Substitutions in a minibinder against an SRPBCC family protein

The binder covers a largely hydrophobic surface on an SRPBCC family protein from Acidimicrobiales. A helical stretch supplies tryptophan, leucine and methionine side chains, and nearby loops and the N-terminus complete the patch. The helical stretch and one loop each add an arginine.

Target sequence, possibly a single domain of the protein: MAQLTERPADWPLTAPIIVSNTRRIAAPVDAVWARIADHETWPEWFTDLSSVTVTFGAEGVGGGRDVKVPGMTVRERFTAWDPPHRFAFTLFEGPRIMTSMAESVELAPDGDGCTITYTQGIEPAKGFGWLLTAMAKRLDGQQRAALDRLAALVESATPTPDT

Starting binder, 71 residues: SEDAEREAILIDAMRVAIAFYKTKEERKRAFKLLKSAGYLKGSDELSRVFAAWVDDPKEARKGLEELFAKR

Structure prediction before any mutation:
Amino acid sequence: MAQLTERPADWPLTAPIIVSNTRRIAAPVDAVWARIADHETWPEWFTDLSSVTVTFGAEGVGGGRDVKVPGMTVRERFTAWDPPHRFAFTLFEGPRIMTSMAESVELAPDGDGCTITYTQGIEPAKGFGWLLTAMAKRLDGQQRAALDRLAALVESATPTPDT
Amino acid sequence: SEDAEREAILIDAMRVAIAFYKTKEERKRAFKLLKSAGYLKGSDELSRVFAAWVDDPKEARKGLEELFAKR
């Protein structure tokens, strides 16, 4: 594990490796945001995560959390916090085979629902592009499954739309 | 040293493989690529533990966690 190069909120869109998925959720933006902002419950829908722990500030730029997956813990710093529309973060501690990893979650109203876009950006360390490109295929499947589970959670919890 | 740096990189490649490589075919590929790139040379304990993880990740979990705690 090493200190990584921190990246700004827009960097995932310009990273050497990009994994991004967009999905419509049949629930209001505020209902989806409530789940996104609830850091320590992320493993309920992003089941590849073992735990998420807020370490410094749950809200706002400069906040932080630890994310545990099988075999490691990465440390994240928040780079955007614009409720109910945008949460972005960058790894400041992670595996030496990358120089940077950063992520953004963007929510937009979409009729009576919401469109979510989840983007992960990765810059491999020199010589590790092959390993991280293969990992990106797995990440793409993980993101799609996570967004499906998030939609199921918020859609099942949403009251009748006429009230 | 160059050997210490290579071993630190190997450990972090193993961490990523454990986190994201779920099928045996994926795990075998990661092992073979690291071996062919020379990262396993001179690290017999890590190589044996990684090979055990490729075969049976649940059985190897405790040994991996103990090994990573030393590093």

Every structure and binding outcome here is computed, and none has been measured. In the starting model, the binder's first helix runs from the target's Pro95, Arg96 and Ile97 across to Met135, Arg138 and Leu139. The following loop and second helix meet the target's Leu131 and Trp130. Substitutions always refer to the binder, and each step is compared with the baseline, meaning the best design so far.

Step 1. The model suggests that D12I lowers affinity for the target. The binder's Asp12, in the first helix, forms a salt bridge with the target's Arg96, hydrogen bonds to the backbone of Met1 and Arg96, and rests against Pro95. Isoleucine has neither the charge nor the polar atoms for those bonds, which probably explains the loss. The variant has no reliable placement on the target, so its own contacts are unknown.

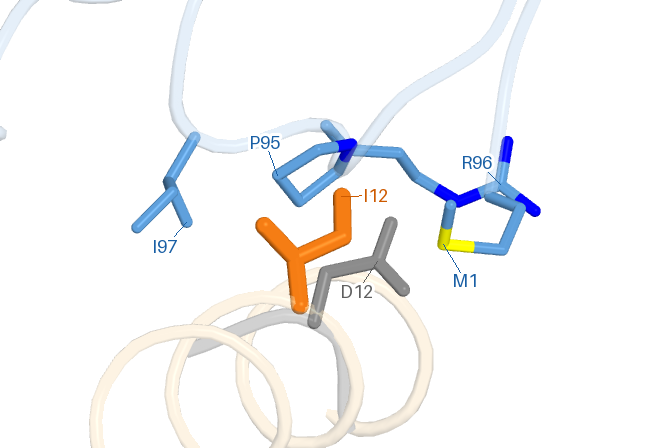
D12I overlaid on the baseline pose near Met1, Pro95, Arg96 and Ile97, with the old side chain gray, the new one orange and target residues blue. These views use one predicted model apiece and draw its polar contacts as dashes; the text counts only contacts that most of the models share.

Step 2. A8Y against the baseline is a tie in predicted binding. The binder's Ala8, a turn earlier in the same helix, touches the target's Arg96, and tyrosine does the same. The ring fits but finds no new partner, so alanine stays.

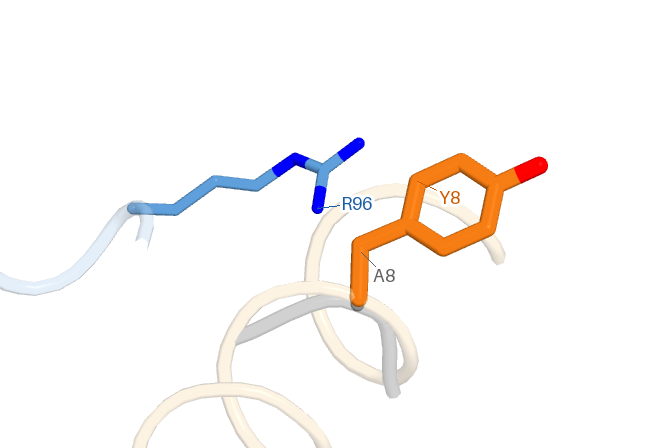
A8Y beside the target's Arg96.

Step 3. The A8E variant is likely to bind about as well as the baseline. Glutamate keeps the contact with the target's Arg96 and adds a salt bridge to it. Perhaps an exposed ion pair gains little when the binder's Asp12 already pairs with that arginine. The substitution is not kept.

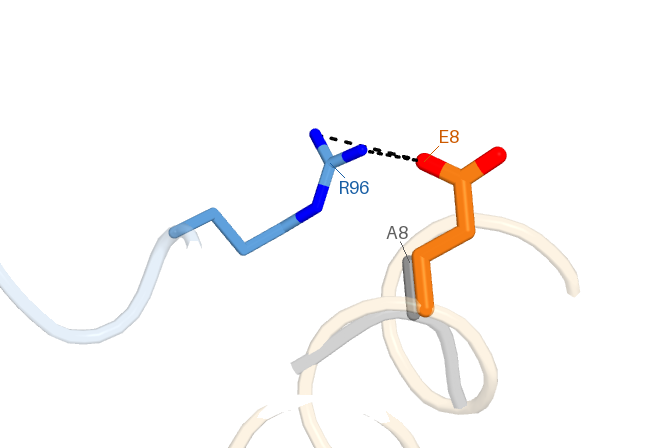
A8E with the target's Arg96.

Step 4. A19V, F20N and L34N together leave predicted affinity far lower. In the baseline, the binder's Phe20 lies among the target's Met135, Arg138, Leu139 and Gln142, Leu34 leans on Trp130, and Ala19 only grazes the area around Pro70. The variant cannot be placed with confidence. Replacing two hydrophobic contact residues with asparagine is a plausible cause, although the three effects cannot be separated.

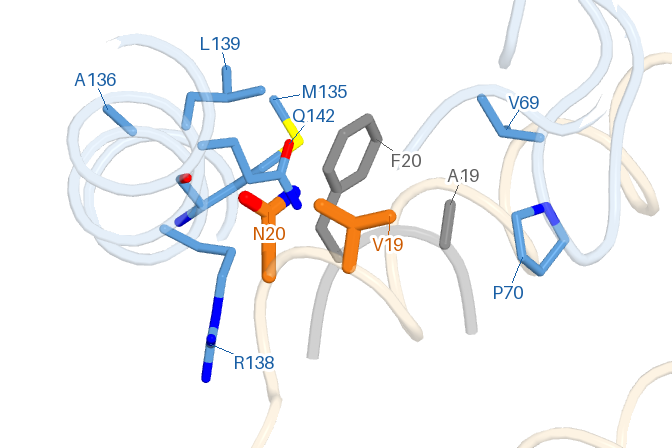
F20N and A19V overlaid on the baseline pose, near the target's Pro70, Met135, Arg138, Leu139 and Gln142.

Step 5. For L33R against the baseline, the predicted advantage goes to the variant. The binder's Leu33, in the second helix, lies against the target's Trp130, and arginine keeps that contact. Its long chain and flat, charged tip are well suited to an indole ring. The binder's Ala30 now also reaches Trp130, and Val16 reaches Leu131, so a snugger fit overall may contribute. L33R becomes part of the baseline.

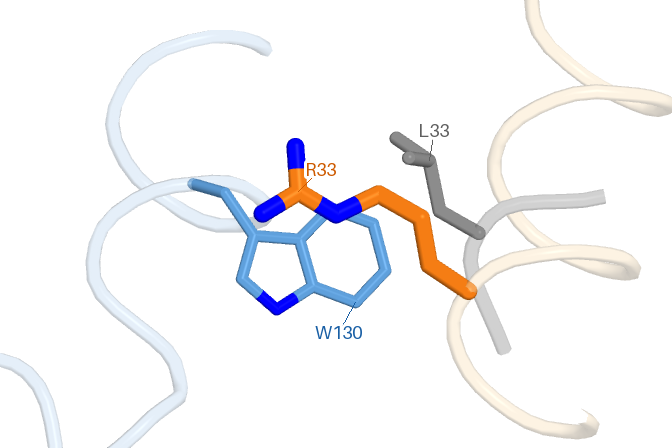
L33R next to the target's Trp130.

Step 6. The F20M variant is likely to bind far less avidly than the baseline. The binder's Phe20 nestles against the target's Met135, Arg138 and Leu139, while its backbone hydrogen bonds to Arg138. With methionine, the model finds no convincing arrangement of the complex. Hydrophobicity alone seems insufficient here, and the site probably favors a broad, rigid ring over a flexible chain.

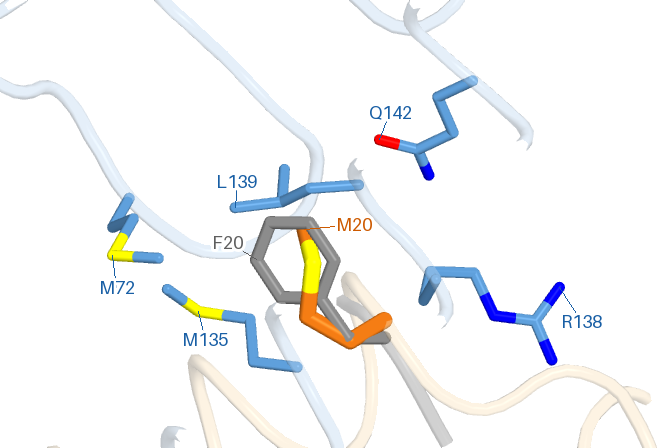
F20M among the target's Met72, Met135, Arg138, Leu139 and Gln142.

Step 7. The model suggests that F20D, K22L and R33F together reduce affinity sharply. They replace the binder's ring at position 20, a loop lysine that lies along the target's Arg138, and the arginine on Trp130. No dependable pose results. Given step 6, losing Phe20 could be enough, so this says little about the other two substitutions.

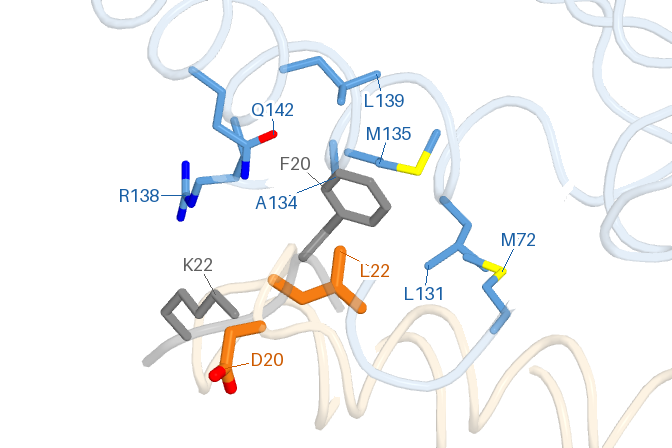
F20D and K22L near the target's Leu131, Ala134, Met135, Arg138 and Leu139.

Step 8. With A4E, Y21L and E59T, the variant has a large advantage over the baseline in predicted binding. Binder positions 4 and 59, in the first and fourth helices, make no lasting target contact before or after. Tyr21, in the loop after the first helix, touches the target's Leu131 and Ala134 and hydrogen bonds to the Leu131 backbone. Leucine keeps only the nonpolar contact with Leu131.

That reduced set of contacts does not explain the gain. A smaller side chain might seat more easily, or the other substitutions might help the binder's fold, but none is tested alone. All three are carried forward.

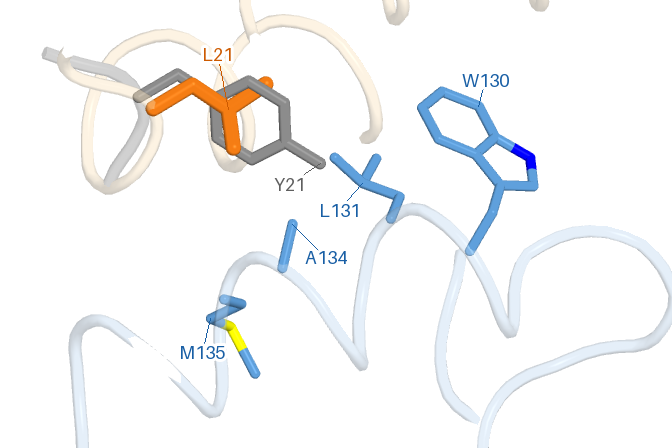
Y21L beside the target's Trp130, Leu131, Ala134 and Met135.

Step 9. F20D alone is likely to make the binder far less avid than the baseline, and it leaves the complex without a trustworthy pose. An aspartate might look like a partner for the target's Arg138. However, the binder's Phe20 also covers Met135 and Leu139, and a short, charged side chain is presumably a poor match for those nonpolar neighbors.

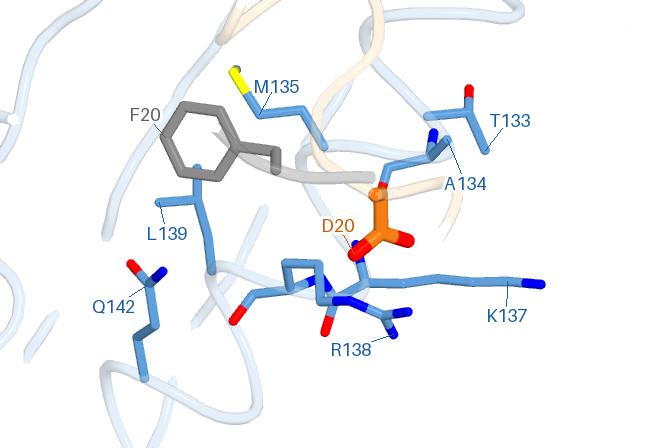
F20D overlaid on the baseline pose, near the target's Met135, Arg138, Leu139 and Gln142.

Step 10. The model suggests that D12N leaves affinity lower than before. Asparagine keeps the hydrogen bond to the target's Arg96 backbone and the contact with Pro95, and it newly touches Ile97. It gives up the salt bridge and the links to Met1. Nearby, the binder's Arg15 settles against Gly71, while Val16 loses Pro95. Since asparagine is nearly the same shape as aspartate, the charge and the bonding it supports appear to matter.

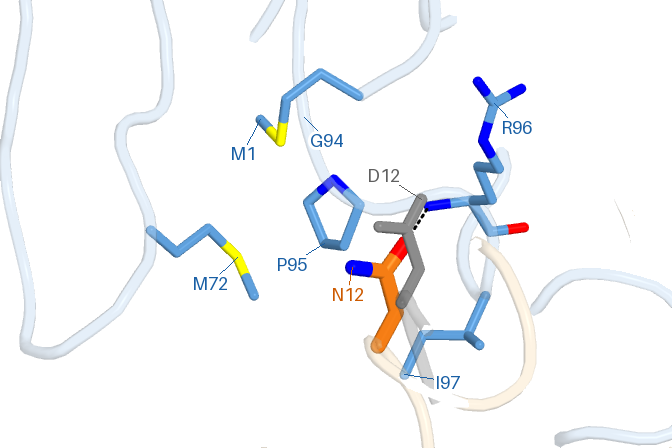
D12N near the target's Met1, Pro95, Arg96 and Ile97.

Step 11. D12K, T23Y and E26N against the baseline give a large predicted advantage to the baseline. Lysine puts a positive charge where the binder faces the target's Arg96, and asparagine removes the salt bridge from Glu26, in the second helix, to Arg138. The loop residue Thr23 only brushes Arg138 to begin with. The variant's placement is uncertain. Losing the acidic partners of both arginines is a reasonable explanation, but no single substitution can be blamed.

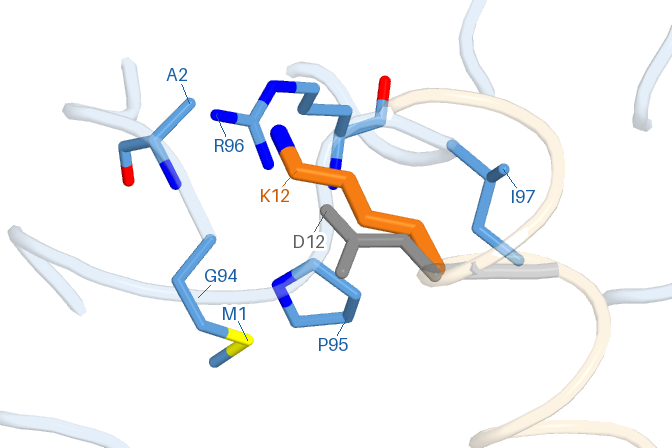
D12K overlaid on the baseline pose, near the target's Met1, Pro95, Arg96 and Ile97.

Step 12. The L21W variant is likely to bind much less avidly than the baseline. The binder's Leu21 sits against the target's Leu131, whereas tryptophan yields no well-defined complex. Tyrosine was accommodated here earlier, so rings are not excluded, but the larger indole may be too bulky to fit against the target helix.

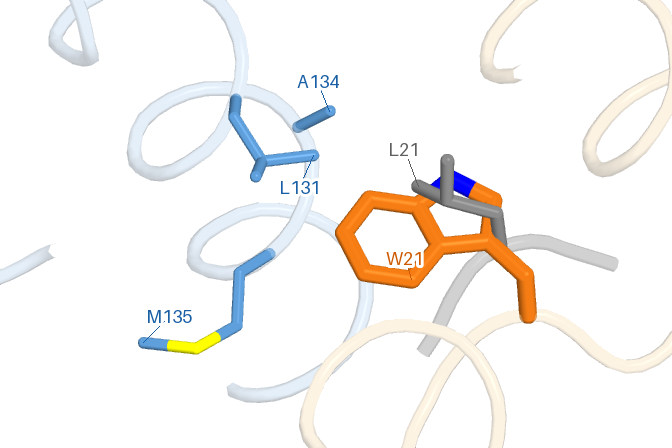
L21W beside the target's Leu131, Ala134 and Met135.

Step 13. The model suggests that D12E, E26M and R33L together lower affinity. Glutamate at binder position 12 keeps the salt bridge and backbone hydrogen bond with the target's Arg96, but trades Met1 for Ile97. Methionine at 26 abandons Arg138 for Trp130, and leucine at 33 still touches Trp130.

Elsewhere, the binder's Glu5 pairs with Arg96, Arg15 leans on Gly71 and Leu21 reaches Trp130, while Val16 loses Pro95 and Leu34 loses Trp130. The new contacts apparently do not compensate. Because R33L also undoes the substitution from step 5, the loss cannot be pinned on position 12 or 26.

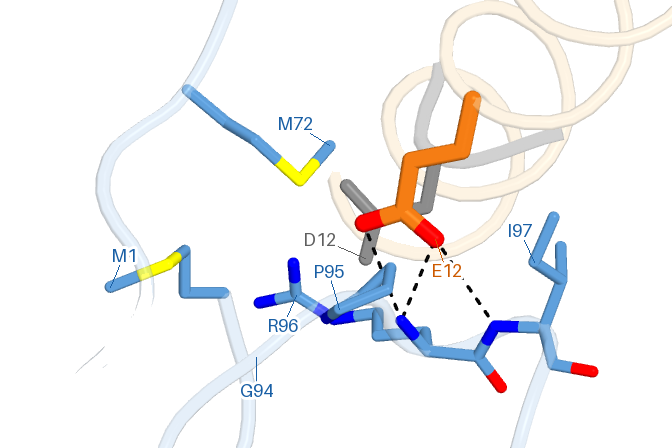
D12E near the target's Met1, Pro95, Arg96 and Ile97.

Step 14. E65D and the baseline come out level in predicted binding. The binder's Glu65, in the fourth helix, just skims the target's Pro70 and Gly71, and the shorter aspartate has no persistent contact. There seems to be little to lose at this edge, and glutamate stays.

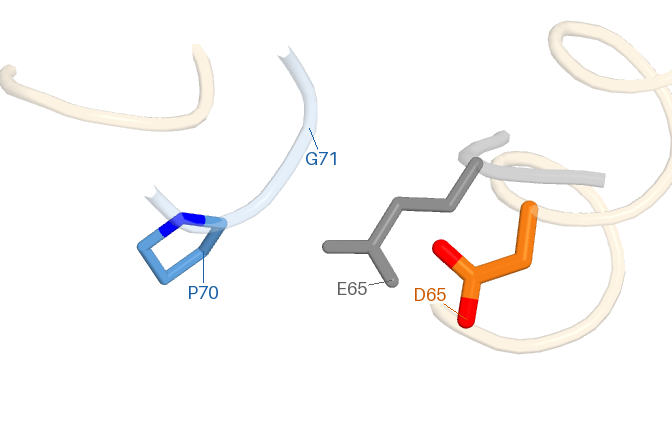
E65D near the target's Pro70 and Gly71.

Step 15. The variant with D12G, V16L and A17L is likely to bind far less avidly than the baseline. Glycine removes the binder's carboxylate at Arg96 and tends to destabilize a helix. Val16 already fits among the target's Pro95, Ile97, Leu131 and Met135, with Ala17 on the fringe of Leu131, so two leucines could crowd this face. With three changes and no credible pose, both explanations remain guesses.

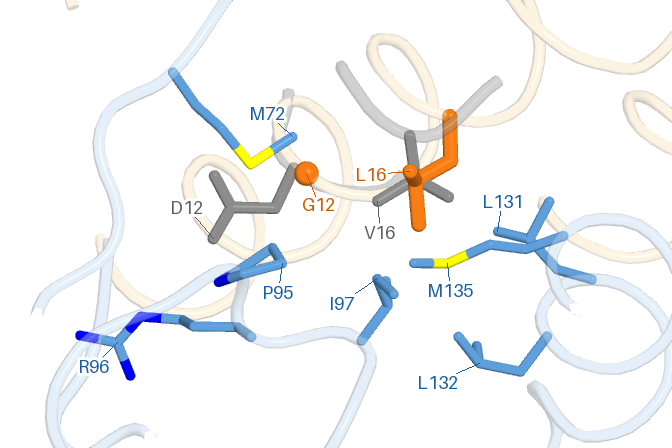
V16L and D12G near the target's Pro95, Arg96, Ile97, Leu131 and Met135.

Step 16. The model suggests that A13Q, F20N and E26L leave affinity far lower than before. The binder's Ala13 has only glancing contact with the target's Ile97, Phe128 and Leu131, so room for glutamine is uncertain. The other substitutions remove both the ring and the acid that engage Arg138. The model cannot settle on a complex, which fits the other Phe20 replacements without isolating a cause.

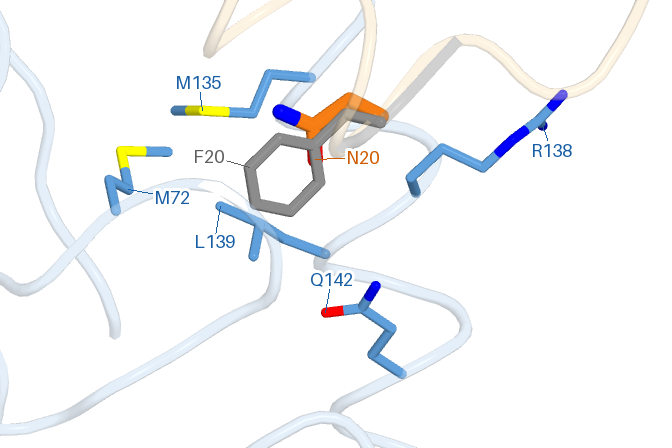
F20N overlaid on the baseline pose, near the target's Met72, Met135, Arg138, Leu139 and Gln142.

Step 17. E65K against the baseline is a predicted tie. Lysine makes no steady contact with the target, where the binder's Glu65 only skirts Pro70 and Gly71. Neither shortening this side chain nor reversing its charge has a clear effect, as expected for a peripheral position. The baseline is unchanged.

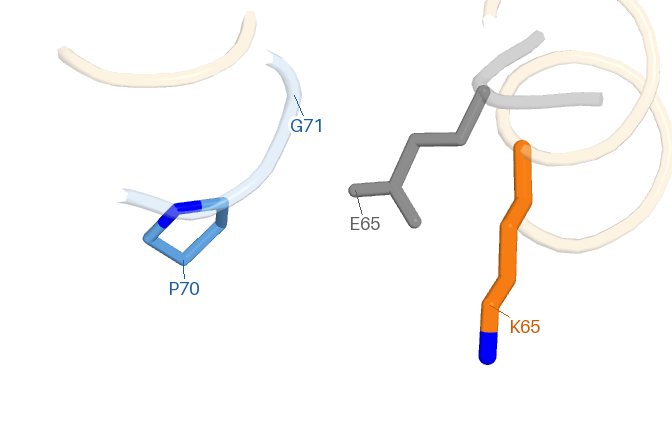
E65K near the target's Pro70 and Gly71.

The best design overall is the one from step 8, carrying A4E, Y21L, L33R and E59T. It is predicted to bind far better than the starting design, and its interface is modelled with confidence.

Final binder: SEDEEREAILIDAMRVAIAFLKTKEERKRAFKRLKSAGYLKGSDELSRVFAAWVDDPKTARKGLEELFAKR

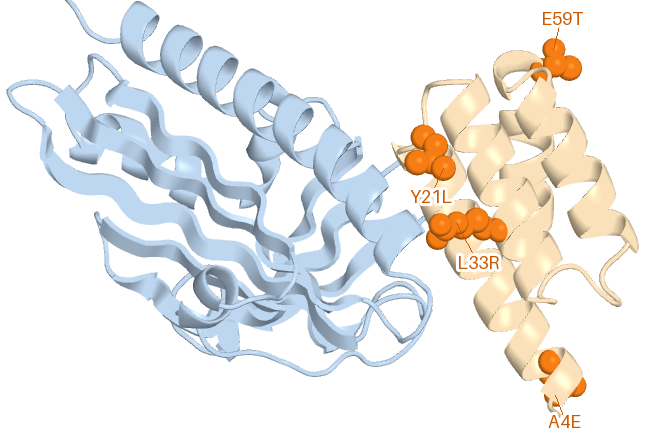
The whole final complex, with the target pale blue, the binder pale orange and the side chains that differ from the start as orange spheres.

For this target, the predictions favor a helix with a short acid at binder position 12 and an aromatic ring at position 20. Asp12 pairs with the target's Arg96 and bonds to nearby backbone, while Phe20 covers Met135, Arg138 and Leu139. Between them, Val16 fills a hydrophobic patch, though it is never varied alone. Avoid neutralizing position 12 or giving position 20 a flexible or polar side chain.

Along the target's helical stretch, the predictions prefer arginine to leucine at binder position 33, where it meets Trp130 alongside Ala30 and Leu34. Leucine at 21 suits Leu131, although its benefit is seen only with two other substitutions, and tryptophan there should be avoided. The salt bridge from Glu26 to the target's Arg138 is worth retaining, with the caveat that it is only removed in combinations. Binder positions 8 and 65 tolerate the substitutions tried but offer no predicted gain.